# Side-chain swaps in a minibinder against a Nocardia cyclase

Target, a Nocardia cyclase or possibly one domain of it: MRSTTDHRFITDLEPDRILLALLAVERIPDWSPAHRDVRVATRDEFHRPHRVYATVTPLNHSDRQVLEYTWSPGRVAWEVVESAAGGGGRGRFDIEETDEGTEVRYHVEVQLPIPVPGLLLKRSVSRVNHRAMQNLIEYIEEFRLEPQPEIP

Starting binder, 66 residues: MKEEYTISLELDGYKFSQKALLSEENYKLIQKLLKTYKDFWKKNKGNKAMFEIMEGQIEFFLENIN

Here is the predicted structure of the unmutated complex.
Amino acid sequence: MRSTTDHRFITDLEPDRILLALLAVERIPDWSPAHRDVRVATRDEFHRPHRVYATVTPLNHSDRQVLEYTWSPGRVAWEVVESAAGGGGRGRFDIEETDEGTEVRYHVEVQLPIPVPGLLLKRSVSRVNHRAMQNLIEYIEEFRLEPQPEIP
Amino acid sequence: MKEEYTISLELDGYKFSQKALLSEENYKLIQKLLKTYKDFWKKNKGNKAMFEIMEGQIEFFLENIN
Repeated sequence: MRSTTDHRFITDLEPDRILLALLAVERIPDWSPAHRDVRVATRDEFHRPHRVYATVTPLNHSDRQVLEYTWSPGRVAWEVVESAAGGGGRGRFDIEETDEGTEVRYHVEVQLPIPVPGLLLKRSVSRVNHRAMQNLIEYIEEFRLEPQPEIP
Repeated sequence: MKEEYTISLELDGYKFSQKALLSEENYKLIQKLLKTYKDFWKKNKGNKAMFEIMEGQIEFFLENIN
């Protein structure tokens, strides 16, 4: 069974600043309570995270996952490529400058091992995702990095 | 309007019970969830691991439905 969630927000931060905050994938537990023990396993040719280990608890059930990240201009995408508990999913951030500021769109699909009623899932997951987006906004606004190596 | 309900599930000797403050509408959604679990258990020969997943999901929904 698949659950899909979409959220968006506007910020005055530049797209590159937002991307830098998202590149710190081991910091996901700072804004997402559904994630812990996130560790980069491999990096791509530009030293961005590619394979990432995580323990994820989407519906209060822990699942050790391997996520595969894909980075492109204005987009961060990931997909569950291995799961200990038979879970799955994918997600992406789309980052775009607009007249009102930088728009960040967040899309997530979660594969559930046991089916649940769709309306119940929609209501409960939407509320959790809204809270996580508020935490993400705070994380991005307060994100500070020491000087970094050149980013491609 | 919310009232206190007892949410319980028993499958092959595995038991879960928790009280929750819910609207009637949300209680009906939780009842549908419990029926879905009972039907799934019949089709897939349940075990302890499956019941623990169901427990965690019930707790998640009770925490986030209001």

The site comprised a target helix (L119 to V128), the greasy stretch leading into it (L112 to P117) and a neighboring loop (P58 to H61). The binder faced it with two helices and a short tail. Nothing here was made or assayed, so all structures and binding effects are predictions. Each variant was built on the best design so far, called the parent, and compared with it.

## Helix 1 and the rim at target R123

The first variant, E25→Q, changed a glutamate that formed a salt bridge with target R123. Predicted affinity was about the same, and the starting design remained the parent. Q25 only grazed R123, suggesting that the charge pair added little.

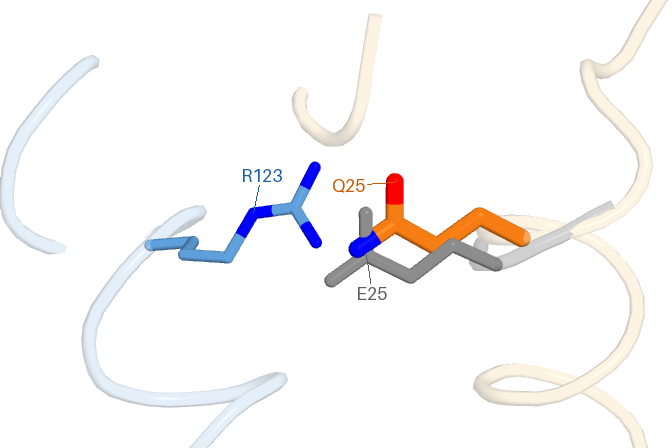
E25→Q beside target R123, with the old side chain gray, the new one orange and target residues blue. Only one of the repeated predictions is pictured each time, with dashes for its possible hydrogen bonds; some don't hold up in repeat predictions, and the text doesn't count them.

E25→K/L33→V/F40→E altered that salt bridge along with L33, which lay on target V116, P117 and L120, and F40, which covered target I114 and P115. Predicted affinity was far lower. The binder found no reliable placement, plausibly because like charges met at R123 while hydrophobic cover shrank.

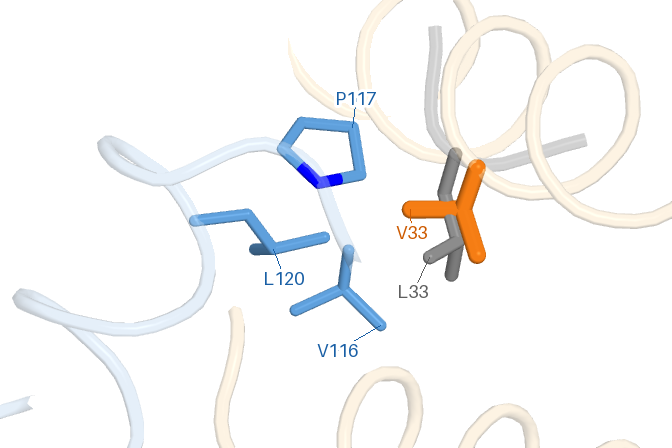
L33→V with target V116, P117 and L120.

In E25→L/L29→Y/I53→N, the R123 partner changed together with L29, which touched target L119, L120 and R123, and I53, which touched target H61 and I114. This was a much poorer predicted binder. L25 made no lasting contact, Y29 just brushed L120, and N53 kept only H61, so thinner packing was a likely cause.

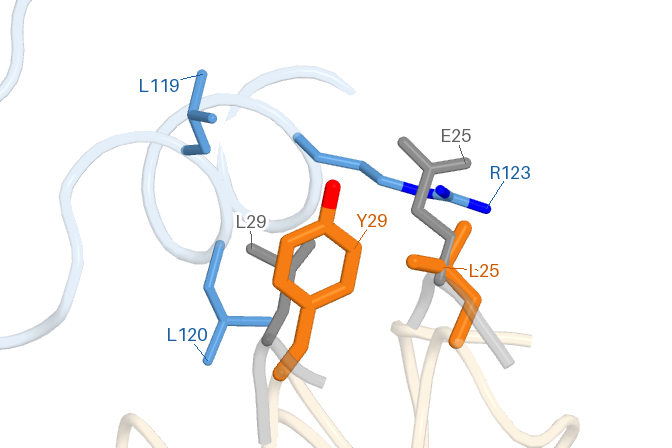
L29→Y and E25→L near target L119, L120 and R123.

L29→A/F40→L/N64→I replaced two helix 1 packing residues and N64, which rested on target S124 and V128. The set was computed to be strongly unfavorable. No dependable pose emerged, perhaps because the smaller side chains at 29 and 40 left greasy surface uncovered.

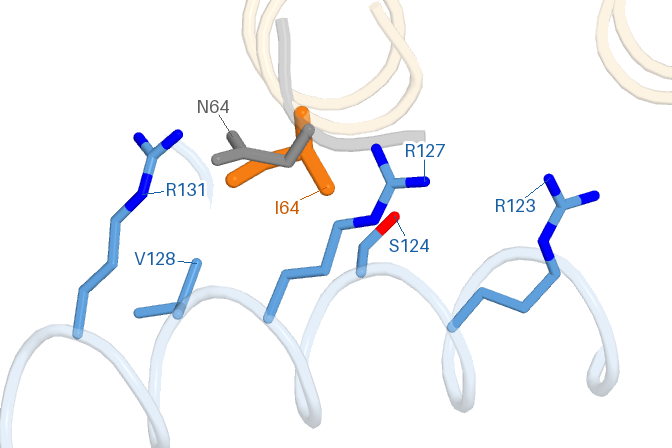
N64→I with target S124, R127 and V128.

E25→Q/F40→W/N64→I revisited the residues facing target R123, I114/P115 and S124/V128. Predicted affinity was lower. Q25 lost R123, W40 held only P115, and binder I30 and F61 lost target L120 and L121, respectively. These losses apparently outweighed new contacts from I64 to target R127, M50 to target I114 and E59 to target N60.

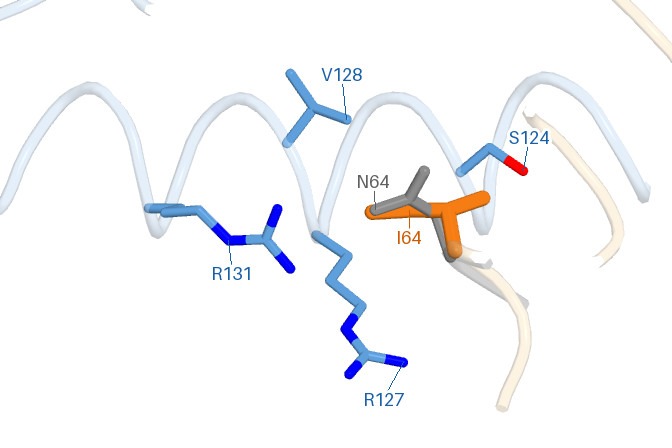
N64→I near target S124, R127, V128 and R131.

## The hydrophobic center around target L120

L33→D/E59→D/E63→N changed the leucine over target V116, P117 and L120, plus two glutamates that skimmed target N60. The combination was expected to hurt badly. Its placement was uncertain, and the cost of burying a carboxylate at 33 offered one explanation.

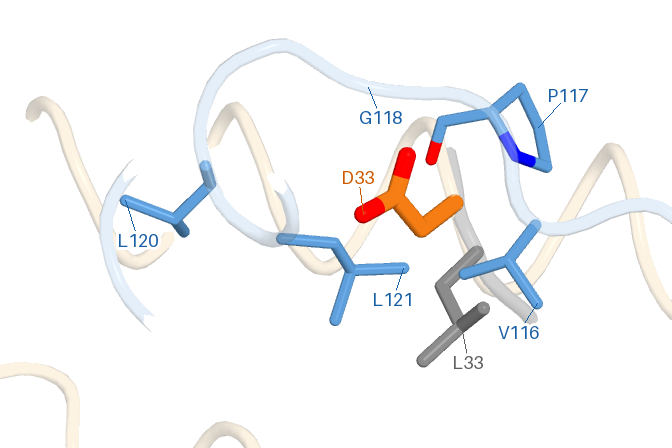
L33→D with target V116, P117, L120 and L121.

K32→V/F40→W/F60→V involved K32, on target P117, F40, on target I114 and P115, and F60, which spanned target L59, N60, S124, V125 and V128. Predicted affinity fell sharply. There was no trustworthy pose, though valine seemed too short to bridge loop and helix as F60 had.

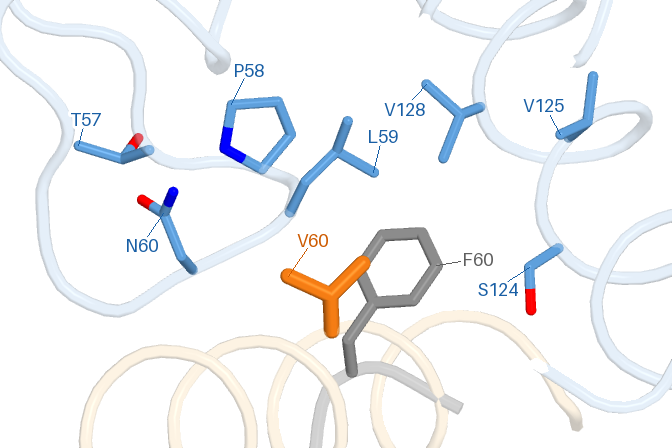
F60→V with target L59, N60, S124, V125 and V128.

L33→I was a single swap against target V116, P117 and L120. It gave a far poorer predicted binder, with no settled pose. The two isomers are similarly hydrophobic, so shape probably mattered: isoleucine branches next to the backbone, which changes its reach and suits a helix less well.

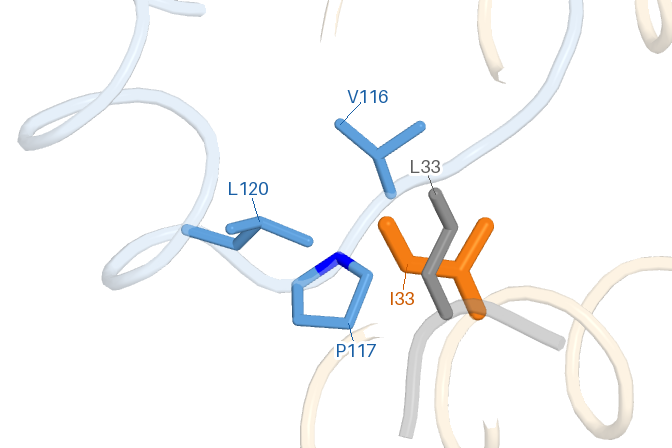
L33→I against target V116, P117 and L120.

L33→Y/F61→Y/N66→L changed the same leucine, the F61 ring among target L59, V116, L120, L121 and S124, and N66, which had a backbone hydrogen bond with target R127. The swaps were computed to be highly unfavorable. The model could not place the binder reliably, possibly because added bulk and two hydroxyls fitted the greasy center badly.

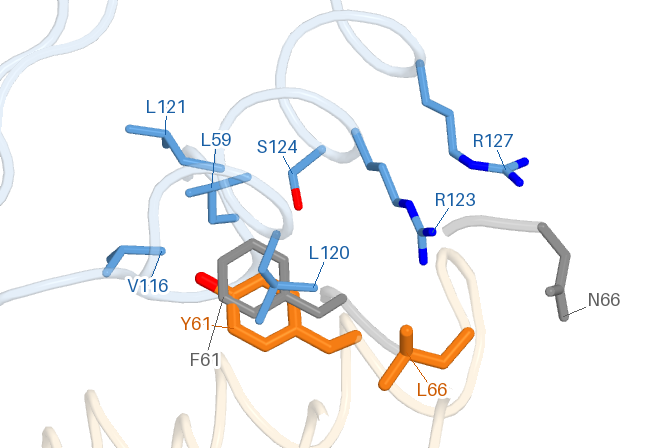
F61→Y and N66→L with target L59, L120, S124 and R127.

## Helix 2 and the tail

F60→L/N64→L/I65→E altered the bridging ring, the asparagine on target S124 and V128, and I65, which leaned on target L120. Predicted affinity was much lower. No convincing pose remained; both the lost ring and a charge beside L120 could have contributed.

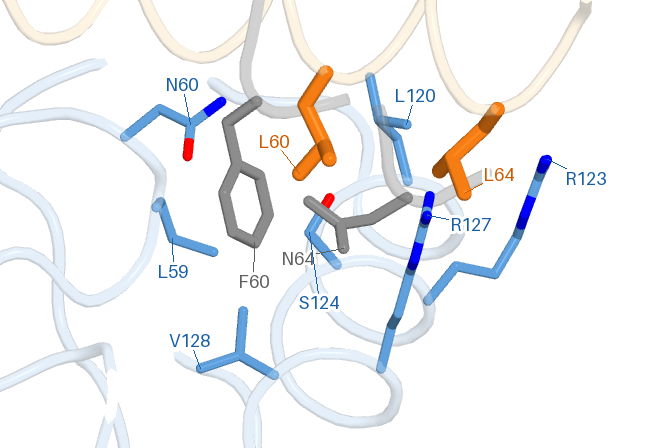
F60→L and N64→L with target L59, N60, S124 and V128.

N26→D/K32→R/F60→L changed a hydrogen-bond partner of target R123, the lysine on target P117 and again the bridging ring. This was expected to hurt severely, and the binding mode was unresolved. Every variant lacking F60 had fared this way, which implicated the ring, although it was never swapped alone.

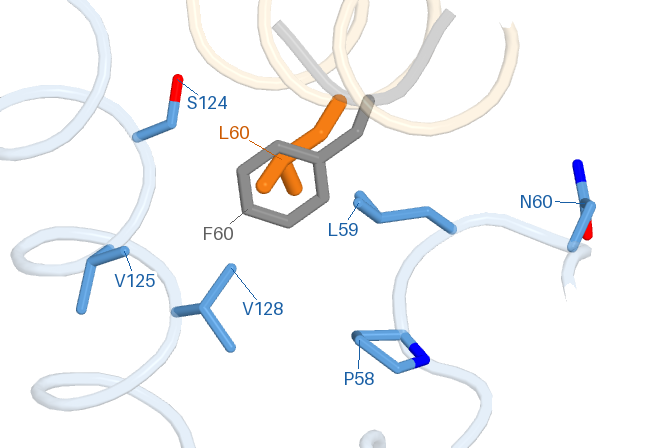
F60→L among target L59, N60, V125 and V128.

I53→W enlarged a residue lying on target H61 and I114. Predicted affinity dropped steeply. W53 kept both neighbors, reached target P113 and hydrogen-bonded to H61, so the contacts did not explain the result.

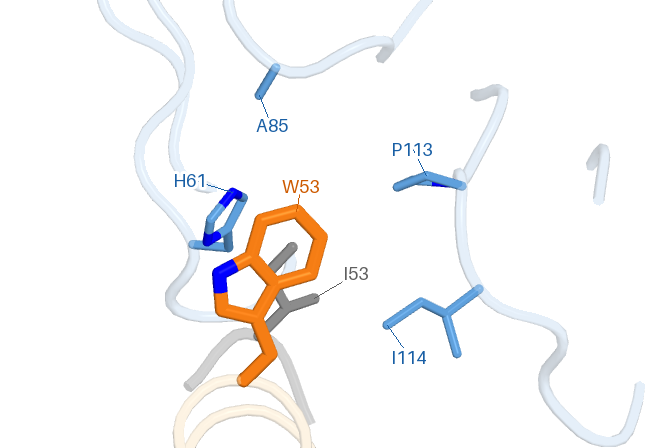
I53→W with target H61, A85, P113 and I114.

## Around target I114 and P115

F40→Y added a hydroxyl to the ring over target I114 and P115. Predicted affinity was essentially unchanged, and the swap was not kept. Y40 made the same contacts, suggesting room for a hydroxyl but no reward for it.

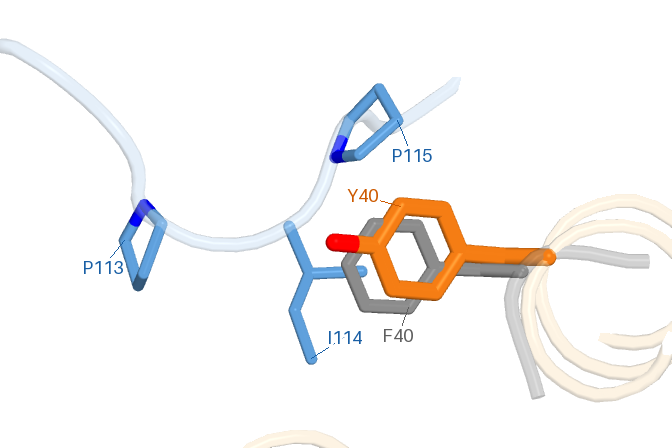
F40→Y over target P113, I114 and P115.

Y5→R/T36→I/M54→Q changed a strand residue with no regular target contact, T36 on target P115, and M54 on target I114. The result was a much poorer predicted binder without a reliable pose. A polar group against I114 or a disturbed binder fold might have been responsible.

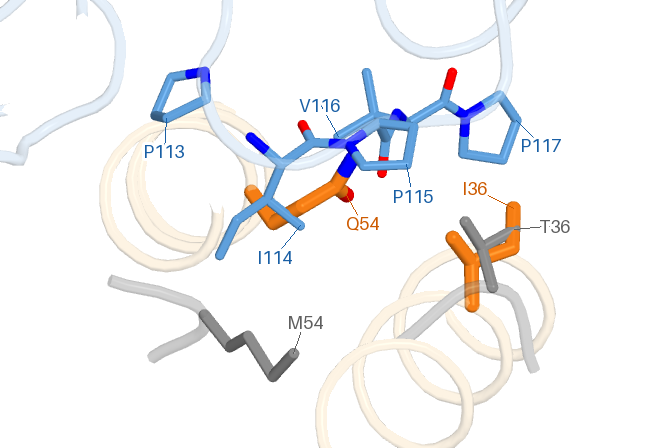
T36→I and M54→Q, laid onto the parent's pose, with target I114, P115 and P117.

E25→L/L33→K/F61→Y replaced the partner of target R123 and two central residues that shared target V116 and L120. It was computed to be very unfavorable. The binder shifted to another pose, where K33 paired with target D16 and neither L25 nor Y61 held a contact. The original greasy patch probably could not accommodate the more polar face.

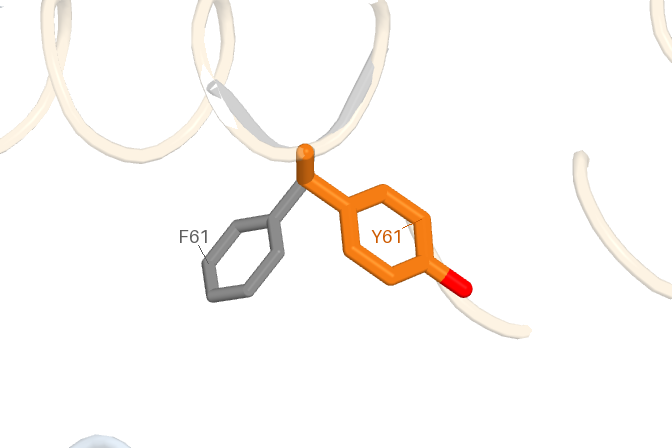
F61→Y, with the parent laid onto the new pose and no target residue close enough to draw.

E3→K/F40→Y/Q57→Y changed a strand residue off the interface, the ring on target I114 and P115, and Q57, which touched only target L59. Predicted affinity was higher, and all three swaps passed into the new parent. Y57 spread across target L59, L112, I114 and V116, while I53 gained target P113 and N64 lost target V128. K3 made no steady contact and F40→Y alone had been neutral, so filling this hydrophobic pocket was the likeliest reason, though Q57→Y was not isolated.

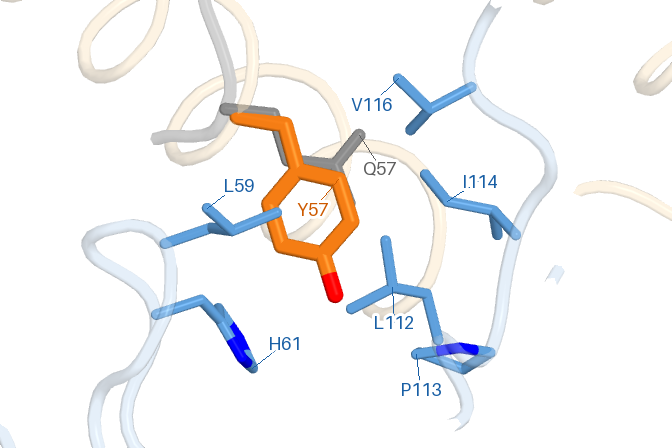
Q57→Y with target L59, L112, I114 and V116.

Q31→L/Y37→A/Y57→Q altered the noncontacting Q31, Y37 on target I114, and the newly placed ring. Predicted affinity stayed about level, and the parent was retained. L31 and A37 held no contacts, but Q57 touched target L112 and hydrogen-bonded to the I114 backbone, and binder F61 also reached L112. That rearrangement may have compensated, so a ring at 57 did not appear essential.

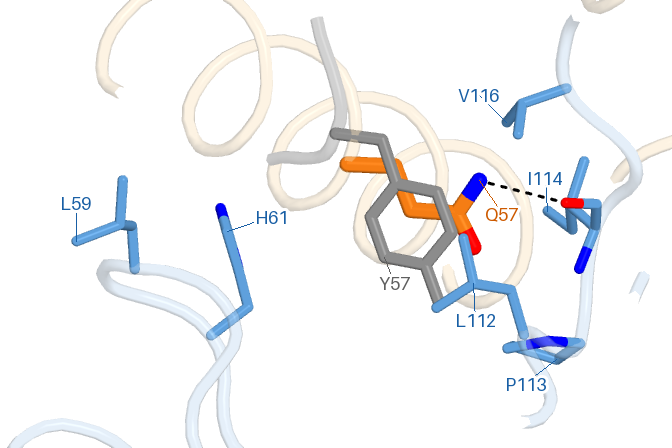
Y57→Q with target L59, L112, I114 and V116.

## The edges at target R127 and I114

N66→Q lengthened the terminal residue, which had no stable target contact in this parent. It gave a better predicted binder and was carried forward. Q66 packed against and hydrogen-bonded to target R127, and its backbone bonded to that of target R123. The extra methylene probably supplied the reach to anchor the tail.

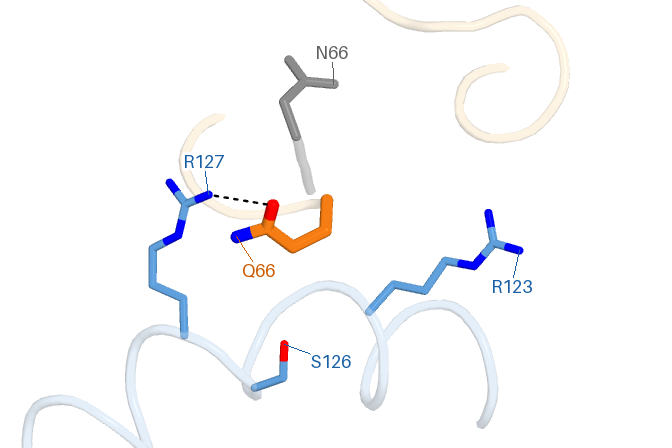
N66→Q with target R123, S126 and R127.

S8→T/Q31→E/Y37→F changed two residues off the interface and the tyrosine on target I114. The set was computed to be unfavorable and was dropped. F37 added target V116, but Y57 lost target L112, and Q66 traded its earlier hydrogen bonds for a backbone bond with target R127. Those indirect losses may have explained the decline.

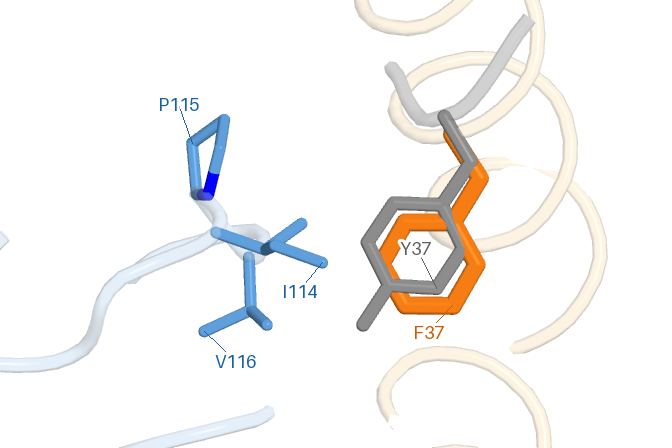
Y37→F with target I114, P115 and V116.

## The resulting interface

The best design carried E3→K/F40→Y/Q57→Y/N66→Q. Its predicted affinity was far higher than the starting binder's, and its interface was modelled with confidence.

Its sequence: MKKEYTISLELDGYKFSQKALLSEENYKLIQKLLKTYKDYWKKNKGNKAMFEIMEGYIEFFLENIQ

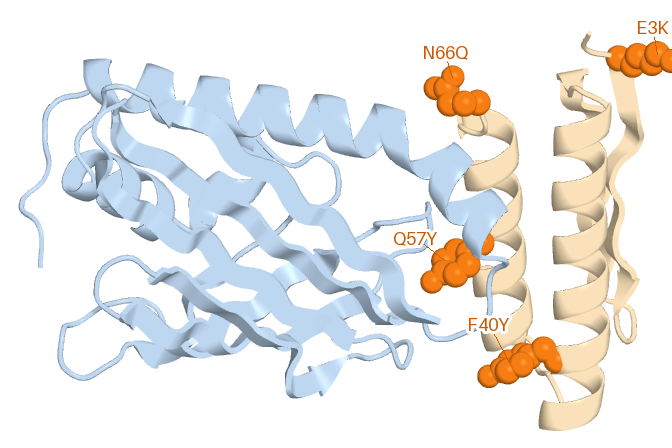
The whole final complex, with the target pale blue, the binder pale orange and side chains that differ from the start as orange spheres.

The predictions favored a closely fitted hydrophobic face, with binder L29, L33 and F61 around target L120, F60 bridging target L59 and V128, and I53, M54 and F or Y at 40 around target I114. Tyrosine at 57 suited the pocket between target L59 and V116, although glutamine served in another context. At the polar rim, they favored glutamine at 66 for target R127, while the salt bridge from 25 was dispensable.

Among single swaps, the predictions argued against isoleucine at 33 and tryptophan at 53. Combined swaps also warned, less conclusively, against charges at 33, 40 or 65, smaller side chains at 60, and tyrosine at 61.